Reshaping a minibinder against an Actinoplanes Imm53 protein

The target was an Imm53 family immunity protein from Actinoplanes, possibly a single domain of it. The site lay mostly along its beta strands, where hydrophobic side chains sat among charged and polar ones.

Target sequence: MVLPDRVADDYFDYLANWYAAQCDDDWEHEFGIRLQTLDNPGWNLQIDLVGTELEGQVLGMTRRDLEGGGWIVVAADGALFEVSCDPMSLRLAIHEFKQLVESD

Starting minibinder, 91 residues: QRPLTPMEAFMLAYDRAKEAADRYLDERGLDPSKTRTESDGYPEDGDDNAFSFRYRLANGRELTIRVQVRDGRARIVGADPEAVAAYLREQ

Predicted structure:
Amino acid sequence: MVLPDRVADDYFDYLANWYAAQCDDDWEHEFGIRLQTLDNPGWNLQIDLVGTELEGQVLGMTRRDLEGGGWIVVAADGALFEVSCDPMSLRLAIHEFKQLVESD
Amino acid sequence: QRPLTPMEAFMLAYDRAKEAADRYLDERGLDPSKTRTESDGYPEDGDDNAFSFRYRLANGRELTIRVQVRDGRARIVGADPEAVAAYLREQ
Repeated sequence: MVLPDRVADDYFDYLANWYAAQCDDDWEHEFGIRLQTLDNPGWNLQIDLVGTELEGQVLGMTRRDLEGGGWIVVAADGALFEVSCDPMSLRLAIHEFKQLVESD
Repeated sequence: QRPLTPMEAFMLAYDRAKEAADRYLDERGLDPSKTRTESDGYPEDGDDNAFSFRYRLANGRELTIRVQVRDGRARIVGADPEAVAAYLREQ
């Protein structure tokens, strides 16, 4: 397969693989990942942490203004990881989640 | 109506704080469209938020405006009046 020898910067695949790893015929019936658009405009990404290795992880809610007029808001309260961002920053939103996973 | 989530509340508070900071400067002759704004804000404990807005001015000066949002109302709680006055003299 040609895809595995590329630099792994496909954040959507990262998210899918993480989600699949949480599925055990129990967790996915109550918890999961939600992605939706915002009227700001923007994206909102919510990832349940309960029952995962990330349960209890806390990030204080912060906003960063990005070059080019973008923005991102990130928080985690131990039970939920949440990001909101401008329409063009969805990859960065998933990157923030990846950083949380890899810092654990 | 359902309560706002913490993130929704934070984003609403940010918008109100930013509007207040921009208005404070606009009323004093600073054109916010001619400055570069950076902000770092986070909720404080309890039922309010505090935000700092750093405006980089054309003359290279940096101006910081602090805004507290309480009960949906924004209040300027810190401004550097010497920096504001210096900017106005150089306009």

All structures and outcomes here are predictions from a structural model, plausible but never checked by measurement.

At the start, the binder's first helix presented Met7, Phe10, Met11 and Tyr14 to the target, and its first strand contributed Ser39 and Pro43. Each variant was built on and compared with the baseline, the best design up to that point. All replacements were in the binder.

The first variant combined M7K and Y14W in the helix. Met7 had nestled among the target's Met61, Val73, Val74, Glu82, Val83 and Ser84, while Tyr14 had leaned on target Arg63 and hydrogen bonded to Asp65. Predicted binding was much weaker, and both replacements were dropped. The model could no longer place the binder reliably. A charge in a largely hydrophobic patch and the loss of the tyrosine hydroxyl were both plausible causes.

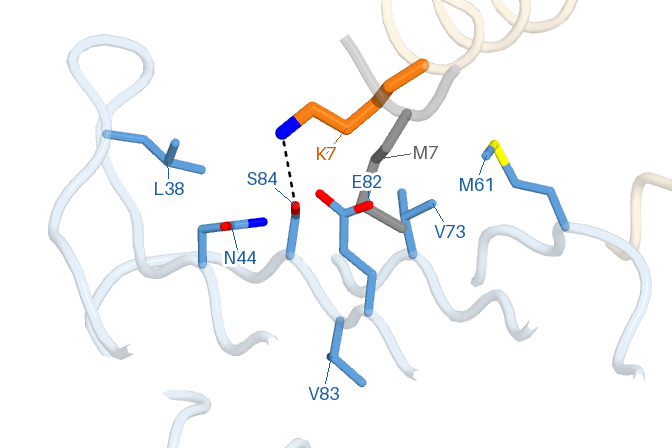
M7K near target Met61, Val73 and Glu82, with the old side chain in gray, the new one in orange and target residues in blue. Dashes in these pictures mark polar contacts in a single prediction; the text counts only contacts that most of the models share.

Next, M7S changed the same methionine, and N59K changed a loop residue with no lasting target contact. The modelled interface deteriorated sharply, so the starting design remained the baseline. No dependable binding arrangement emerged. Serine was probably too short and polar to fill the methionine's place, although the loop replacement may have contributed.

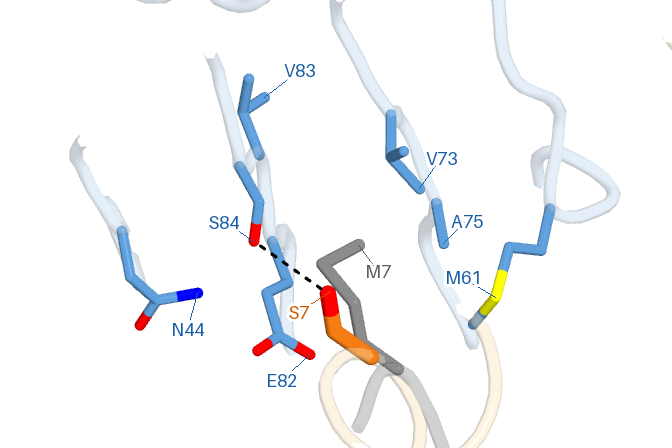
M7S beside target Met61, Val73, Glu82 and Ser84.

M11K replaced a helix methionine that had rested against the target's Trp71 and Ser84. This was predicted to impair binding severely and was discarded. The binder's position became uncertain with this replacement alone, suggesting that the tryptophan's flat ring needed a nonpolar partner here. Lysine has a similar reach to methionine, but its charged tip is costly to remove from water.

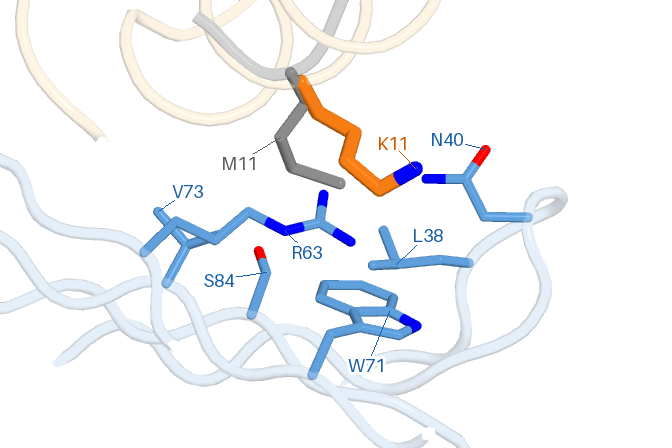
M11K near target Trp71, Val73 and Ser84.

F10T and G41D came together. Phe10 in the helix had covered target Met61, Arg63 and Val73, and Gly41 in the first strand had grazed target Met61 through Arg63. By the model, the variant was less likely to bind, and it was set aside. Thr10 reached only Met61 and Asp41 found no steady partner, though binder Tyr42 now met Met61 too. Losing the broad aromatic surface was a likely cost, but it could not be separated from the effect of the aspartate.

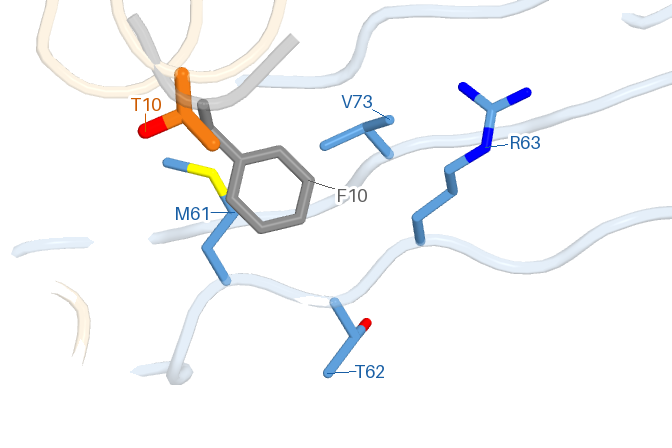
F10T with target Met61, Thr62, Arg63 and Val73.

M7Q, on its own, altered the methionine seated between target Met61, Val73 and their neighbors. Predicted binding was weaker, and methionine stayed. Gln7 still lay against Met61, Val73 and Glu82 and hydrogen bonded to Ser84, but it lost Val74 and Val83. Binder Ser39 and Gly41 gained backbone hydrogen bonds with target Asp65 and Arg63. These polar gains apparently did not repay the loss of hydrophobic packing.

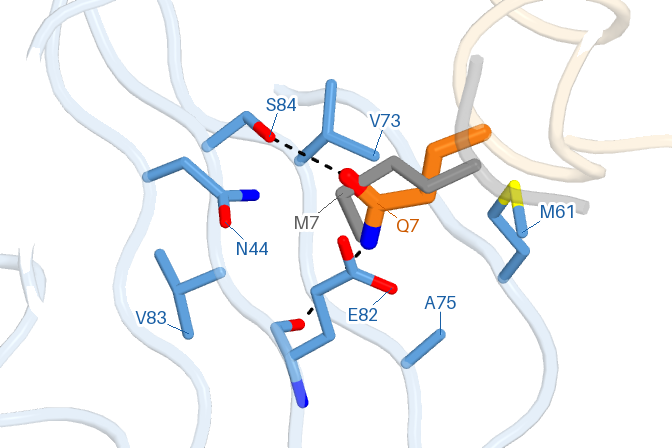
M7Q among target Met61, Val73, Glu82 and Ser84.

D40E lengthened an acidic side chain in the first strand that had only brushed target Arg63. Predicted binding was essentially unchanged, and the baseline kept its aspartate. Glu40 made no persistent contact, so the extra methylene seemed to offer the target nothing.

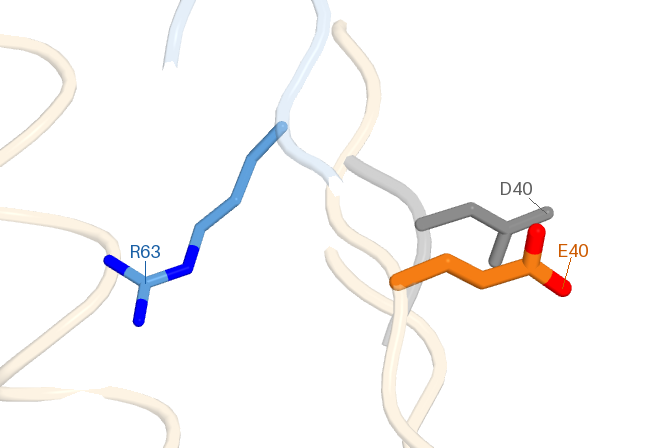
D40E near target Arg63.

M7R was paired with Y42E, changing the methionine on the target's Val73 patch and a strand tyrosine that had lightly touched target Met61. The pair was predicted to be harmful and was not kept. The binder shifted, with Arg7 contacting target Leu38, forming a salt bridge with Glu82 and hydrogen bonding to Ser84, while binder Met11 lost its contact with Ser84. Arginine had found polar partners, but probably at the expense of the hydrophobic seat.

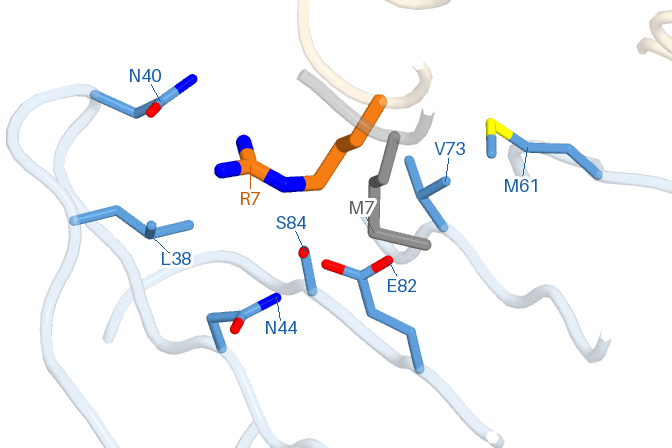
M7R with target Leu38, Val73, Glu82 and Ser84.

T37V exchanged a hydroxyl for a methyl group at a first-strand position with no steady target contact. The modelled interface improved, and this variant became the baseline. Val37 only skimmed target Asp65, but farther along, binder Gly41 gained a backbone hydrogen bond with the backbone of target Arg63. Valine favors an extended conformation, so it may have helped by steadying the strand for pairing.

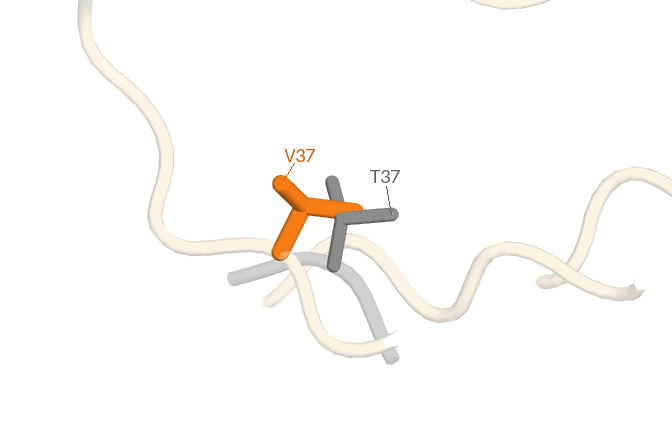
T37V, with no target residue close enough to be drawn.

S39A and Y42E both lay in that strand. Ser39 had hydrogen bonded to target Asp65 through its side chain and backbone, and Tyr42 had grazed target Met61. Predicted binding was stronger, and both replacements were carried forward. Ala39 gave up the hydroxyl bond but now paired backbone to backbone with Asp65, while Glu42 made only glancing contact with Met61 and Thr62. Better strand pairing was a reasonable explanation, though neither replacement was tested alone.

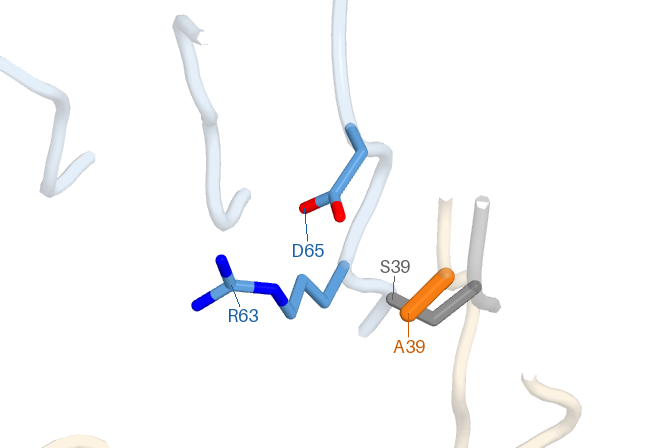
S39A beside target Arg63 and Asp65.

R36V replaced a first-strand arginine that had no consistent contact with the target. The variant was far less likely to bind, by the model, and arginine was retained. Val36 made no steady contact either. Binder Tyr14 regained a hydrogen bond to target Asp65, but the backbone bonds from binder Ala39 and Gly41 to target Asp65 and Arg63 disappeared. The contacts did not explain why this replacement undid the pairing, and valine's preference for strands was evidently no guarantee.

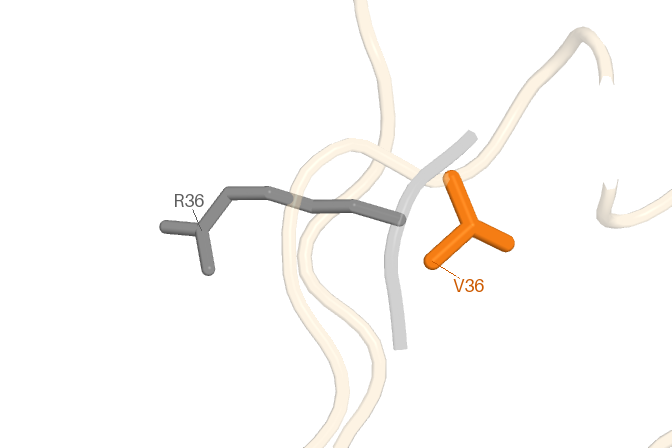
R36V, with the old binder laid onto the new pose and no target residue near enough to draw.

M7N and A39N put asparagine in place of the methionine against target Val73 and Val83, and of the alanine paired with target Asp65. Together they were predicted to be very harmful, and neither was kept. The model found no convincing placement for the binder. Asparagine is short, polar and generally ill suited to both helices and strands, so either position could have suffered.

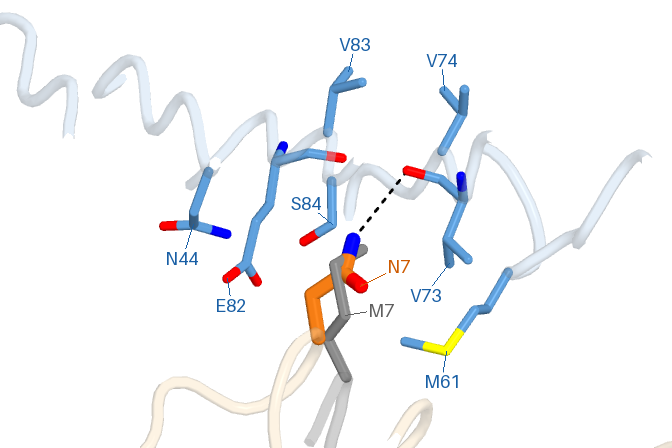
M7N near target Val73, Val74, Val83 and Ser84.

Y14W and G41Y enlarged residues that had both engaged target Arg63, the tyrosine through its side chain and the glycine through its backbone. The modelled interface deteriorated greatly, and the baseline stood. Trp14 still lay against Arg63 and Tyr41 met target Met61, but the backbone bonds at binder positions 39 and 41 were gone. The added bulk, at one position or both, may have held the strands apart.

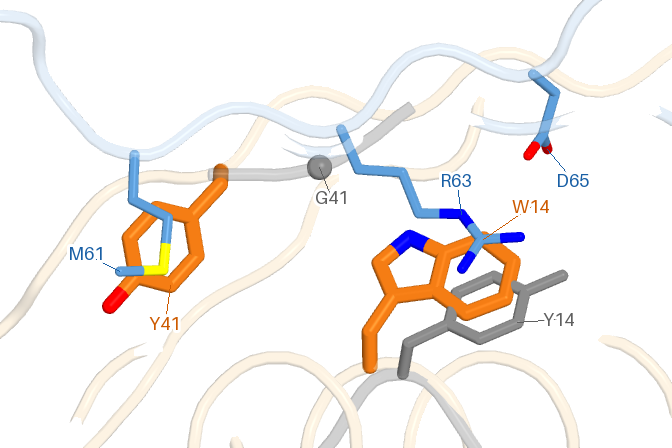
Y14W and G41Y with target Met61, Arg63 and Asp65.

N49W introduced a large aromatic side chain in the second strand, where asparagine had made no stable target contact. It was predicted to improve binding and joined the baseline. Trp49 only brushed target Met61, but the binder moved and its first strand slipped in register by two residues. Binder Val37 took over backbone pairing with target Asp65, Ala39 now paired with target Arg63, and Glu38 settled against target Arg64. The benefit probably owed more to this rearrangement than to the tryptophan's own light contact.

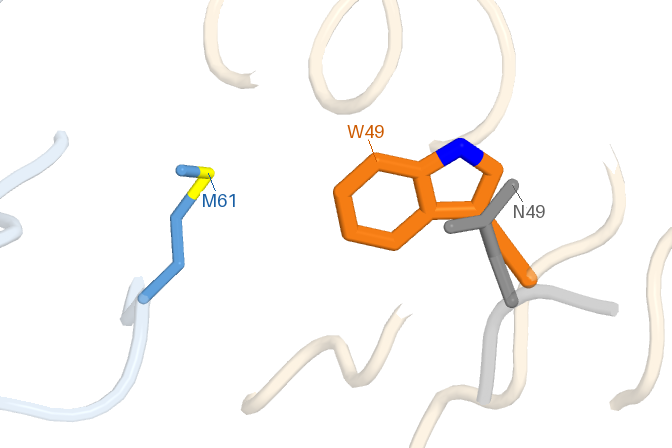
N49W near target Met61, with the old binder laid onto the new pose.

K18R and D40P changed a helix lysine with no steady target partner and a strand aspartate that by now hydrogen bonded to target Thr62. The pair was predicted to be helpful, and both entered the baseline. Arg18 formed a salt bridge with target Asp65, and Pro40 rested against Thr62. Elsewhere, binder Arg36 gained a salt bridge with target Glu67, the backbone of Val37 bonded further to Asp65, and Phe10 reached Thr62. Arginine likely suited this acidic part of the site, and proline may have stiffened the strand, but their shares could not be told apart.

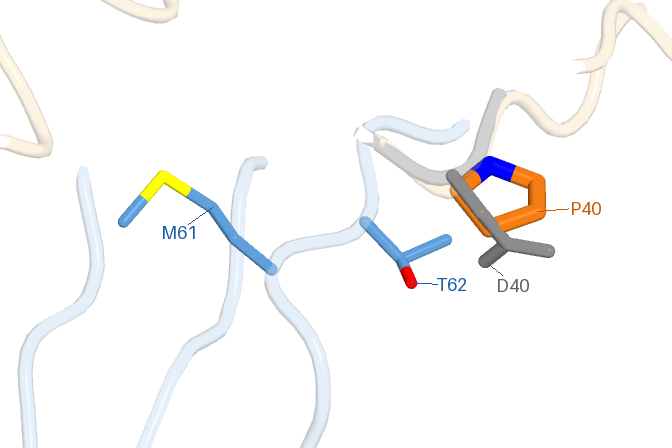
D40P beside target Met61 and Thr62.

M7Q was then combined with R36Y. Met7 had occupied its patch around target Val73 and Val83, and Arg36 had lain against target Glu67 in a salt bridge. Predicted binding was far weaker, and both replacements were rejected. Gln7 hydrogen bonded to target Glu82 and Ser84 but left the valines. Tyr36 abandoned Glu67 for target Asp65 and the backbone of Arg63, while binder Val37 lost its bonds to Asp65 and Glu38 lost Arg64. M7Q alone had cost less on an earlier baseline, suggesting that R36Y added to the damage.

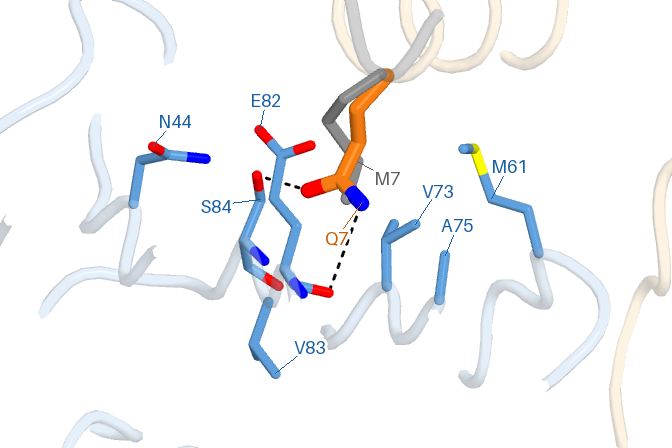
M7Q with target Met61, Val73, Glu82 and Ser84.

Y14T shortened the helix residue that had leaned on target Arg63. It was predicted to impair binding greatly, so tyrosine stayed. Thr14 still touched Arg63, and binder Asp15 gained a salt bridge to it, but binder Arg36 lost its bridge to target Glu67 and Val37 its bonds to target Asp65. The tyrosine ring may have helped hold helix and strand in position, and threonine is also a poorer helix former.

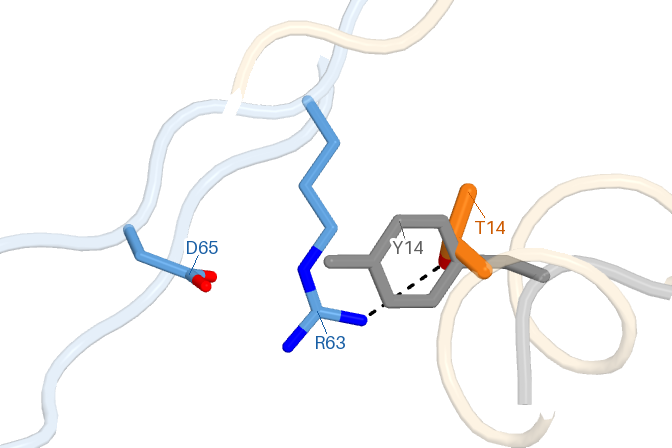
Y14T near target Arg63 and Asp65.

The best design overall carried K18R, T37V, S39A, D40P, Y42E and N49W. Its predicted binding was much stronger than that of the starting design, and its interface was modelled with confidence.

Final sequence: QRPLTPMEAFMLAYDRAREAADRYLDERGLDPSKTRVEAPGEPEDGDDWAFSFRYRLANGRELTIRVQVRDGRARIVGADPEAVAAYLREQ

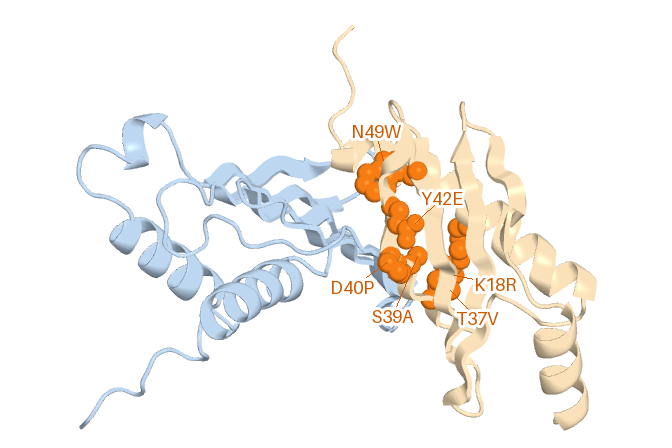
The final complex, with the target in pale blue, the binder in pale orange and side chains that differ from the start as orange spheres.

The predictions favored a binder with a hydrophobic helix face: Met7 on the target's patch of Met61, Val73 and Val83, Met11 against target Trp71, Phe10 across target Met61 to Arg63 and Val73, and Tyr14 on target Arg63. Every variant with a polar or charged replacement at position 7, 10 or 11 fared worse, even when it made new hydrogen bonds, as did every variant lacking Tyr14.

Beside the helix, they favored a strand paired with the target's backbone, with binder Val37, Ala39 and Gly41 opposite target Asp65, Arg63 and Met61. Compact, nonpolar residues suited these positions, whereas variants containing Asn39, Asp41 or Tyr41 did poorly, though always alongside another replacement. Binder Glu38, Pro40 and Trp49 added packing against target Arg64, Thr62 and Met61, and arginines at binder positions 18 and 36 complemented target Asp65 and Glu67. By the model, the things to avoid were trading hydrophobic contact for polar contact on the helix and disturbing the strand pairing, even from a position that seemed to touch nothing.